# Nanobody changes against a UspA domain-containing protein

Target, a UspA domain-containing protein: MAGVSPGQEVPVVLSVLGRPPTGRPPGVLAACDGSDGSLWALDRAMTEAELFGLPLYVLAVVNPAPAGYPPGMAELVQESVETLVESMADGLRRAVATVLRQRVRPYAGEMSLHVVLGNVIEVLLEASTRQHTLVVGTRGNGGFARLLLGSVSSAAVHHAACPVLVVPAPAEG

Starting nanobody, numbered sequentially along its chain: QLQLVESGGGLVQAGGSMRLSCAASRNIARIVMGWHRQAPGKQRELVAKIFLGMISYADSVKGRFTISRDNTKNTVYLQMNSLKVEDTAVYYCAADDVYSDEEYWGQGTQVTVSS

In silico complex, binder last:
């Protein structure tokens, strides 16, 4: 995906894929849940991707059932999971659009958005396997998914299959 | 519904400094805030943007202007140093709330830089 040209206001309509990025080609992988921490990390990931001339893969993970489900509940859960996935996809589009719009110079690199069902840490670590860099934030306020980004960054540092860039909150002047 | 009121403009000599303020009528923590300016006979141009501590500047003001905000006061600031005559313009505060798809503008404050 190309960025928006200077002096033009174009609504950004971002497609969201339901599958994890494959790392083909290898790129910058950013975990995003809409929290302040993940948005800071996403902005840094955009810069990293631009500097290296690499694609940017933005990944949100939906965990519908941390504890599993009894038999016979799958149909009801599937309908609510589909709603949650669509809500998370919308949240991801808006989060990415906001970070793009705060930039005076448009983001010029390739970008794809991914919303994937599963365990957050497992999906993220697997997706990192072929990547150049995994970018994660620390804890922050808000977010469309309200995931524990801090535990994700901790797991990434110990277990990711590629270099990890952990982005703390910006220093306040 | 978001109202923006700029203040702090006026007359200043070249090389001087000035701080503009933009008071918002409600919370701006998750809103893209910015400053634009319009010189006589020119189109409005972007000066600076701020969102969650992410800060961007137009090349023409980089190193001289600093955008900041105070979320407890719902206020955005533009500190302008090393002012030049070409910085003379009406300065507008803008808010871009991507989540509600709403854009808001203040009425502007005049900055005049004399040689």
């Amino acid at each position: 995906m190309a960025g928006v040209s200077p002096g033009q206001e174009v609504p950004v309509v971002l497609s969201v894929l339901g599958r994890p990025p494959t790392g083909r080609p290898p790129g910058v992988l950013a975990a995003c849940d809409g929290s302040d921490g993940s948005l800071w990390a996403l902005d840094r990931a955009m810069t990293e991707a631009e500097l290296f001339g690499l694609p940017l893969y933005v990944l949100a993970v939906v965990n519908p059932a941390p504890a599993g489900y009894p038999p016979g509940m799958a149909e009801l859960v599937q309908e609510s999971v589909e709603t949650l996935v669509e809500s998370m996809a919308d949240g991801l589009r808006r989060a990415v659009a906001t970070v793009l719009r705060q930039r005076v110079r448009p983001y010029a690199g390739e970008m794809s958005l991914h919303v994937v069902l599963g365990n957050v840490i497992e999906v993220l670590l697997e997706a990192s396997t072929r990547q150049h860099t995994l970018v994660v934030g620390t804890r922050g306020n808000g977010g469309f998914a309200r995931l524990l980004l801090g535990s994700v960054s901790s797991a990434a540092v110990h277990h990711a299959a590629c270099p990890v860039l952990v982005v703390p909150a910006p220093a306040e002047g | 519904q978001l109202q923006l009121v700029e203040s702090g403009g006026g007359l200043v000599q070249a090389g001087g400094s000035m701080r503009l303020s933009c008071a918002a009528s409600r919370n701006i923590a998750r809103i893209v805030m910015g400053w634009h300016r319009q010189a006589p006979g020119k189109q409005r141009e972007l000066v600076a943007k701020i969102f969650l501590g992410m800060i961007s500047y137009a090349d023409s003001v980089k190193g001289r202007f600093t955008i900041s905000r105070d979320n407890t006061k719902n206020t955005v600031y533009l500190q302008m140093n090393s002012l030049k005559v070409e910085d003379t313009a009406v300065y507008y505060c803008a808010a871009d709330d991507v989540y509600s798809d709403e854009e808001y503008w203040g009425q502007g404050t005049q900055v005049t830089v004399s040689s």

All structures and outcomes here are computed predictions, with nothing measured in a lab.

## The CDR2 and CDR3 loops

The starting design is the first reference, and its Gly53 only grazes target Trp40 and Pro170. What does aspartate in place of Gly53 do to affinity?

Result: It lowers predicted affinity. The mutant has no reliable bound structure, so contacts cannot explain the loss. The loop may need glycine's small size or flexibility.

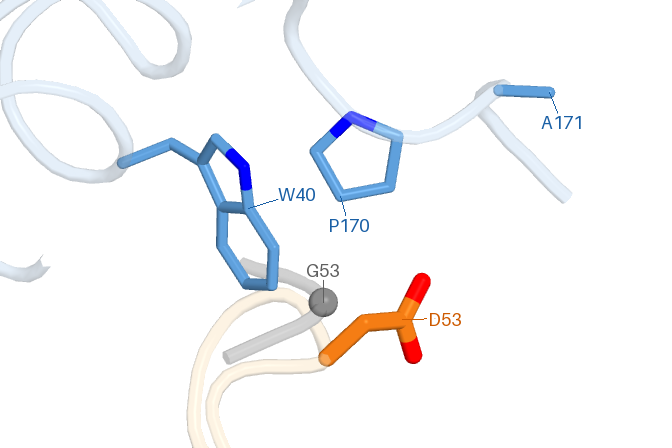
Aspartate in place of Gly53, with the old residue gray, the new one orange, and target Trp40, Pro170 and Ala171 blue. Only one of the repeated predictions is pictured each time, with dashes for its possible hydrogen bonds; a bond that most other predictions lack is treated as absent in the text.

Binder Val98 rests against target Thr98 and Arg101, binder Tyr99 lies on target Arg94, and both make backbone hydrogen bonds to that arginine. Is a mutant with threonine in place of Val98 and glutamate in place of Tyr99 expected to keep, gain or lose binding?

Result: It is expected to gain binding and becomes the reference. The binder shifts: its Thr98 hydrogen-bonds to target Thr98, and its Glu99 and Asp101 form salt bridges with target Arg94 and Arg101, respectively. Binder Lys49 reaches target Val104, while binder Arg30 and Leu52 give up some contact. A better polar match to this arginine-bearing helix probably helps, though neither change can be credited alone.

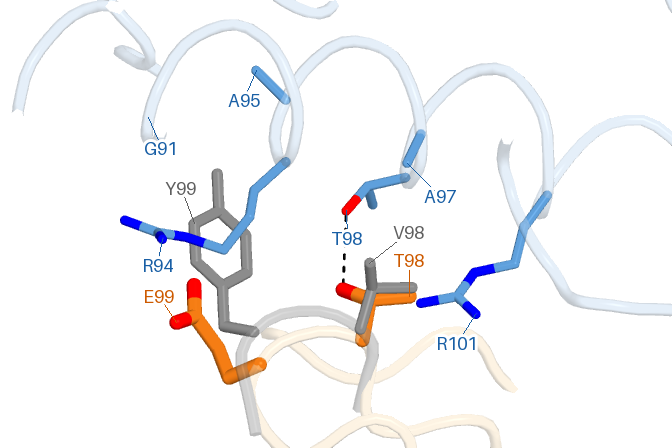
Threonine and glutamate in place of Val98 and Tyr99, with target Arg94, Thr98 and Arg101.

Binder Phe51 sits against target Leu39, Thr98 and Gln102, while binder Gly53 brushes target Pro170. Do tyrosine in place of Phe51 and aspartate in place of Gly53 leave affinity intact?

Result: No, predicted affinity drops sharply, and the mutant cannot be placed confidently on the target. Aspartate is a suspect given its earlier effect, but this pair does not separate the changes.

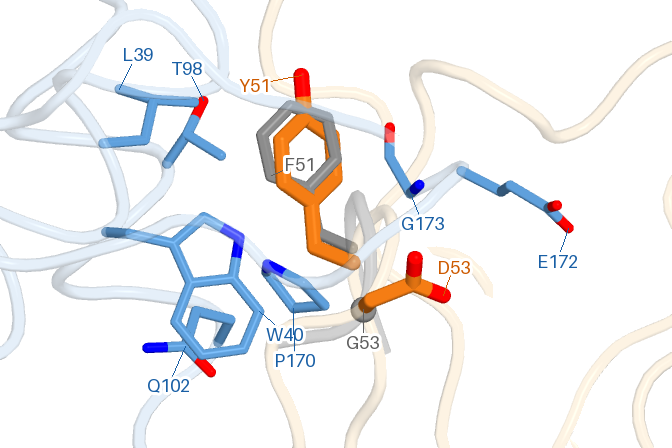
Tyrosine and aspartate in place of Phe51 and Gly53, with target Leu39, Trp40, Gln102 and Pro170.

Binder Ile55 hardly reaches target Gln102. What does arginine in place of Ile55 do to affinity?

Result: It raises predicted affinity, and Arg55 joins the reference. The arginine only skims target Ala171, so the contacts leave the gain unexplained. A charged side chain may suit this peripheral position better than a hydrophobic one.

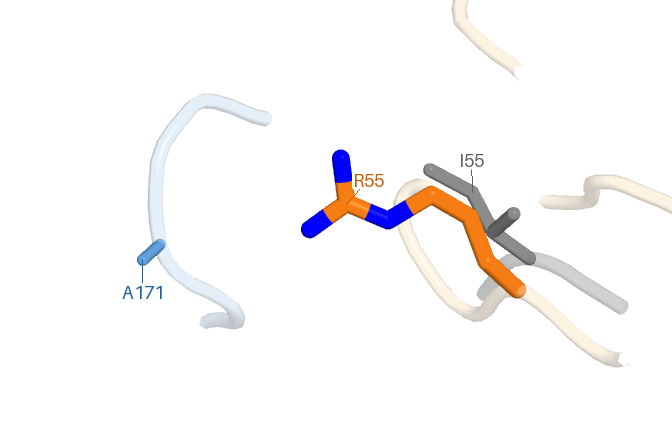
Arginine in place of Ile55, with target Ala171.

## CDR1 and CDR3 around target Arg101

Binder Val32, in CDR1, leans on target Gln102. Should a mutant with isoleucine in place of Val32 keep, gain or lose binding?

Result: It is predicted to gain binding, and Ile32 is carried forward. The side chain now touches target Arg101 as well as Gln102. Its extra carbon probably fills space beside the nonpolar stems of those residues.

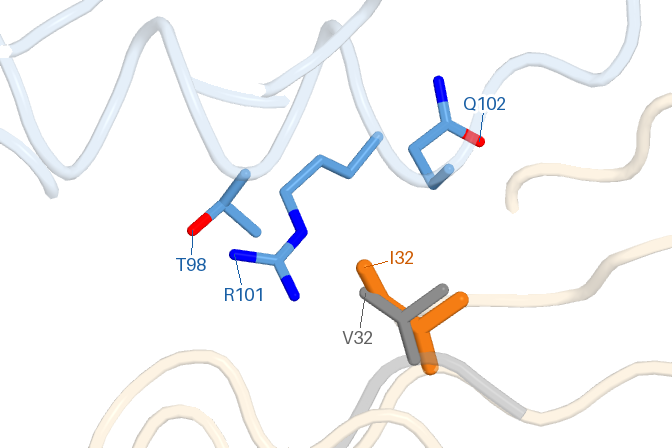
Isoleucine in place of Val32, with target Thr98, Arg101 and Gln102.

Binder Ile32 contacts target Arg101 and Gln102, while binder Thr98 touches that arginine and hydrogen-bonds to target Thr98. Do threonine in place of Ile32 and leucine in place of Thr98 leave affinity intact?

Result: No, computed affinity falls steeply, and no dependable complex emerges. Reduced nonpolar bulk at binder position 32 and the missing hydroxyl at 98 could each contribute.

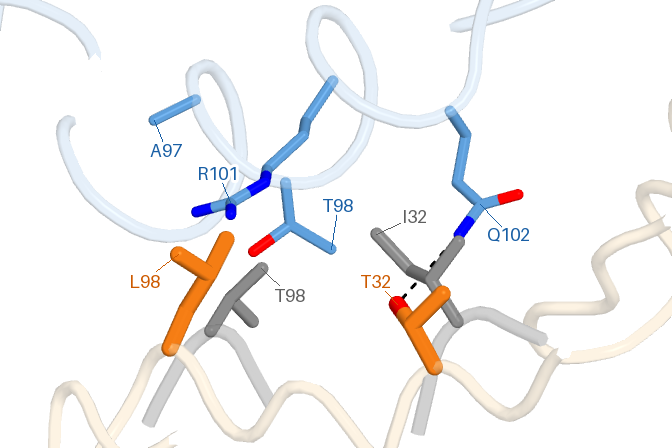
Threonine and leucine in place of Ile32 and Thr98, with target Thr98, Arg101 and Gln102.

## CDR2 between target Trp40 and Val104

Binder Met54 nestles among target Leu39, Trp40, Asp43 and Gln102. What does leucine in place of Met54 do to affinity?

Result: It leaves predicted affinity about unchanged, and the reference keeps methionine. Leucine trades target Leu39 for Pro170, and binder Lys62 no longer sits near the similarly charged target Arg105. A hydrophobic side chain of comparable size appears to serve about as well.

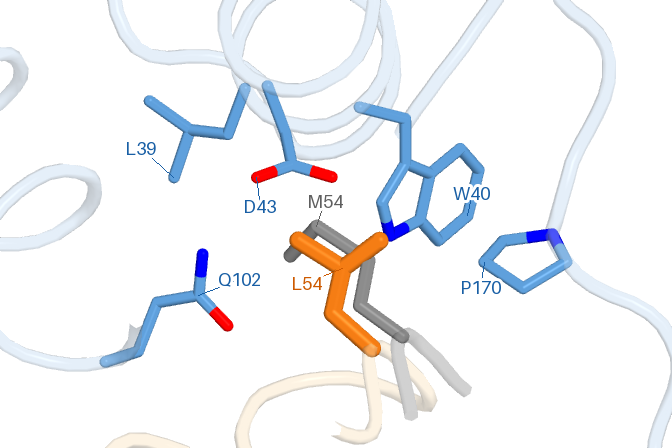
Leucine in place of Met54, with target Leu39, Trp40, Asp43, Gln102 and Pro170.

Binder Ser56 fits against target Arg103 and Val104 and hydrogen-bonds to the latter's backbone. Is a mutant with threonine in place of Ser56 expected to keep, gain or lose binding?

Result: It is expected to lose a great deal. Threonine still touches target Val104 but loses the hydrogen bond and the Arg103 contact. Binder Leu46 and Lys49 also leave Val104, and binder Met54 leaves target Leu39, although binder Arg30 and Leu52 regain contacts. The added methyl group probably disturbs a close fit against this target loop.

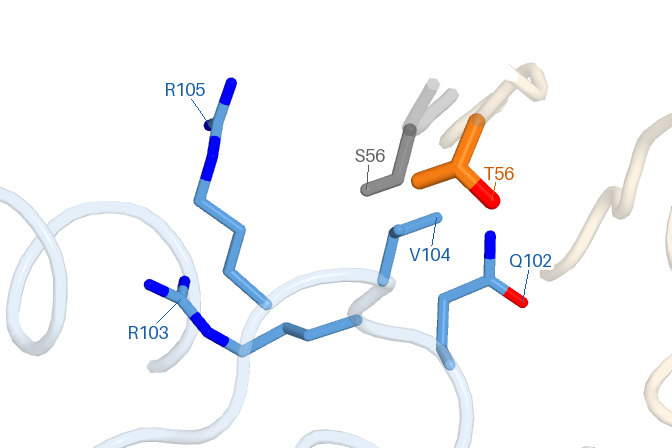
Threonine in place of Ser56, with target Arg103, Val104 and Arg105.

The reference still has Met54 against target Leu39, Trp40, Asp43 and Gln102. Does serine in place of Met54 leave affinity intact?

Result: No, predicted affinity drops greatly. Serine touches target Trp40 and hydrogen-bonds to Gln102 but misses Leu39 and Asp43. Binder Leu52 picks up target Leu39 while losing its backbone hydrogen bond to Trp40. Since leucine is tolerated at position 54, the site seems to need nonpolar bulk that a new hydrogen bond cannot replace.

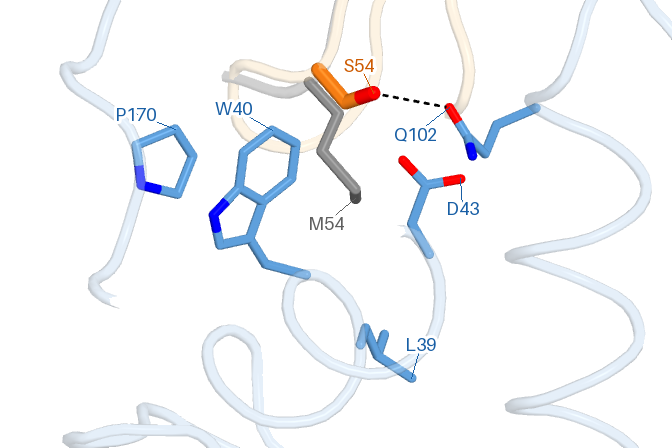
Serine in place of Met54, with target Leu39, Trp40, Asp43 and Gln102.

Binder Lys49 hydrogen-bonds to the backbone of target Arg101 and lies along Gln102 and Val104, while binder Ala58 scarcely meets that valine. What do leucine in place of Lys49 and tyrosine in place of Ala58 do to affinity?

Result: They lower modelled affinity by a wide margin. Both new residues contact target Val104, and leucine retains Gln102, but the hydrogen bond disappears. Losing the lysine's amine may be costly, or tyrosine may crowd the target loop, and this mutant cannot distinguish the two.

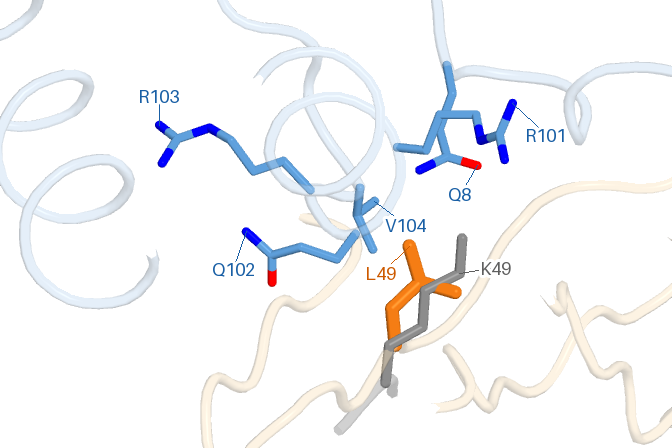
Leucine in place of Lys49, with target Arg101, Gln102 and Val104.

## Contacts along the target helices and nearby loops

Binder Arg30, in CDR1, forms a salt bridge with target Asp36. Should a mutant with asparagine in place of Arg30 keep, gain or lose binding?

Result: It is predicted to lose binding. Asparagine makes no consistent target contact, probably because it lacks both the reach and the positive charge to pair with the aspartate.

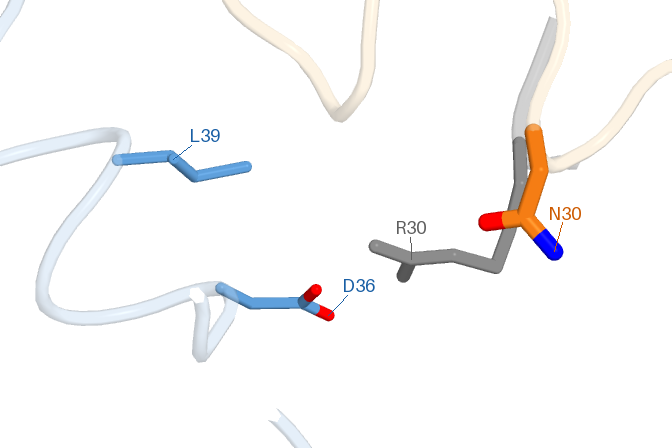
Asparagine in place of Arg30, with target Asp36 and Leu39.

Binder Phe51 covers target Leu39, Thr98 and Gln102. Does tyrosine in place of Phe51, by itself, leave affinity intact?

Result: Yes, predicted affinity is essentially intact, and phenylalanine stays in the reference. Tyrosine holds target Thr98 and Gln102 but loses Leu39, and binder Leu52 leaves target Asp36. The shared aromatic ring apparently suffices. This points toward Asp53 as the main problem in the earlier pair, although the reference has since changed.

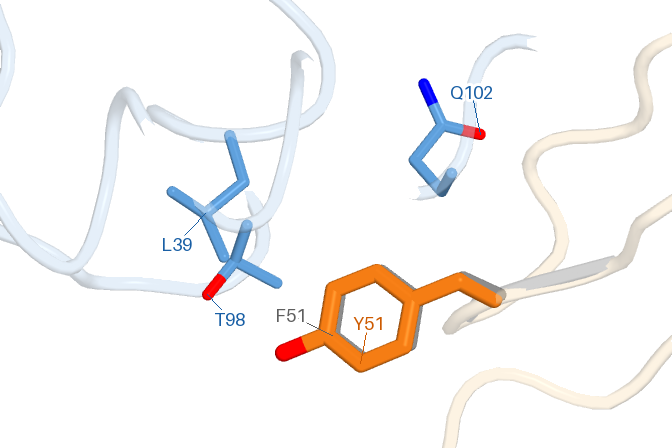
Tyrosine in place of Phe51, with target Leu39, Thr98 and Gln102.

Binder Phe51 spans target Leu39, Thr98 and Gln102, and binder Ser56 touches target Arg103 and hydrogen-bonds to Val104. What do isoleucine in place of Phe51 and arginine in place of Ser56 do to affinity?

Result: They lower predicted affinity severely, leaving no trustworthy bound structure. Arginine may be too large where even threonine fits poorly, but removing the aromatic ring could also matter.

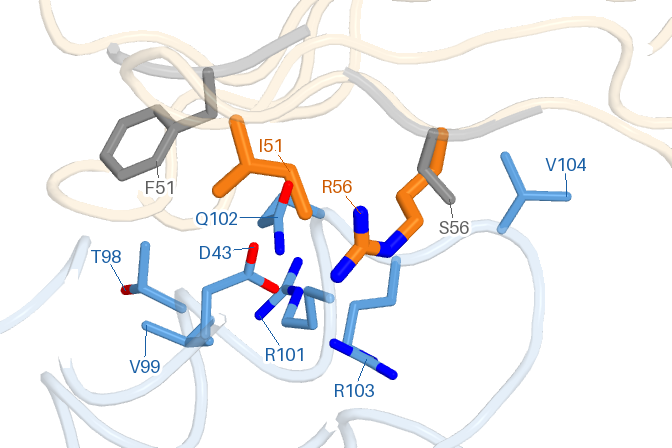
Isoleucine and arginine in place of Phe51 and Ser56, overlaid on the reference pose, with target Thr98, Gln102, Arg103 and Val104.

Binder Gly53 makes only glancing contact with target Pro170. Is a mutant with threonine in place of Gly53 expected to keep, gain or lose binding?

Result: It is expected to lose binding. Threonine presses against target Pro170, and binder Lys62 parts from target Arg105, but binder Leu52 loses its backbone hydrogen bond to target Trp40. With aspartate also unfavorable, a side chain here plausibly distorts the loop.

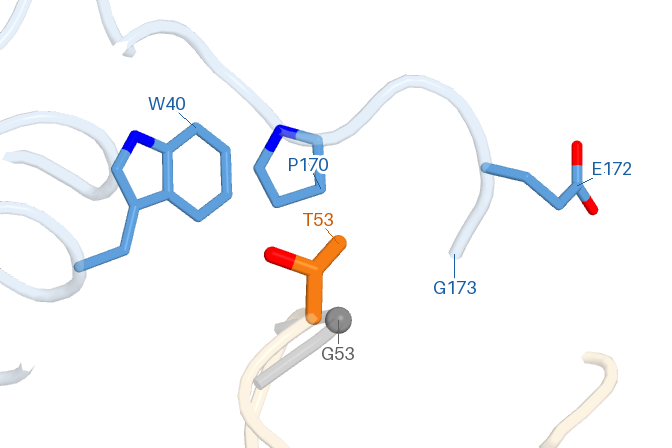
Threonine in place of Gly53, with target Trp40, Pro170 and Glu172.

Binder Thr98 hydrogen-bonds to target Thr98 and rests on target Arg101. Does tyrosine in place of Thr98 leave affinity intact?

Result: No, computed affinity drops. Tyrosine still touches target Arg101, and binder Asp59 gains packing against target Arg105. However, the hydrogen bond is gone, as is the salt bridge from binder Asp101 to target Arg101. The large ring likely disrupts this polar network.

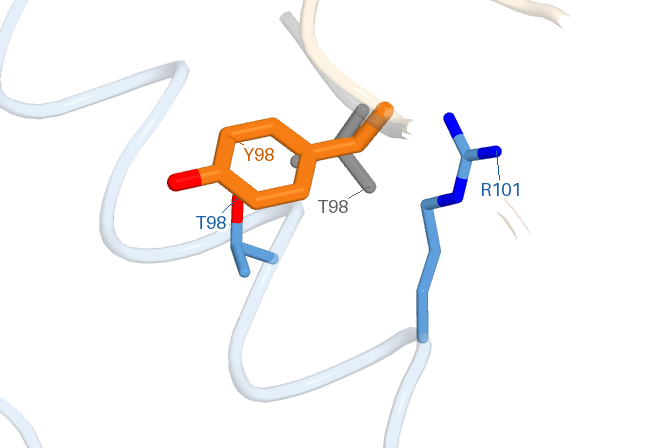
Tyrosine in place of binder Thr98, with target Thr98 and Arg101.

## The whole interface

The best design has isoleucine in place of Val32, arginine in place of Ile55, threonine in place of Val98 and glutamate in place of Tyr99. Its interface is confidently modelled, and it is predicted to bind far better than the start.

Final sequence: QLQLVESGGGLVQAGGSMRLSCAASRNIARIIMGWHRQAPGKQRELVAKIFLGMRSYADSVKGRFTISRDNTKNTVYLQMNSLKVEDTAVYYCAADDTESDEEYWGQGTQVTVSS

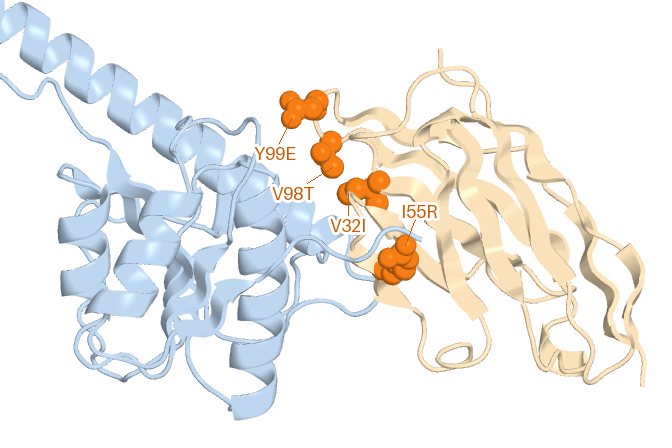
The final complex, with the target pale blue, the binder pale orange and side chains that differ from the start as orange spheres.

The predictions favor hydrophobic packing around target Leu39, Trp40 and Gln102. On the binder, that means an aromatic ring at 51, methionine or leucine at 54, and isoleucine over valine at 32.

They also favor well-placed polar partners. Binder Arg30 pairs with target Asp36, binder Asp96 and Asp101 with target Arg101, and binder Asp59 with target Arg105, though these binder aspartates are never varied. Binder Lys49 and Ser56 hydrogen-bond to the target backbone, and binder Thr98 to target Thr98. Binder Arg55 is favored without a clear structural reason. Binder Glu99 is tested only alongside Thr98, and its salt bridge is not among the final contacts.

The predictions argue against replacing binder Gly53, enlarging Ser56 even slightly, putting a small polar residue at 54 or a bulky ring at 98, and giving up the long positive side chain at 30.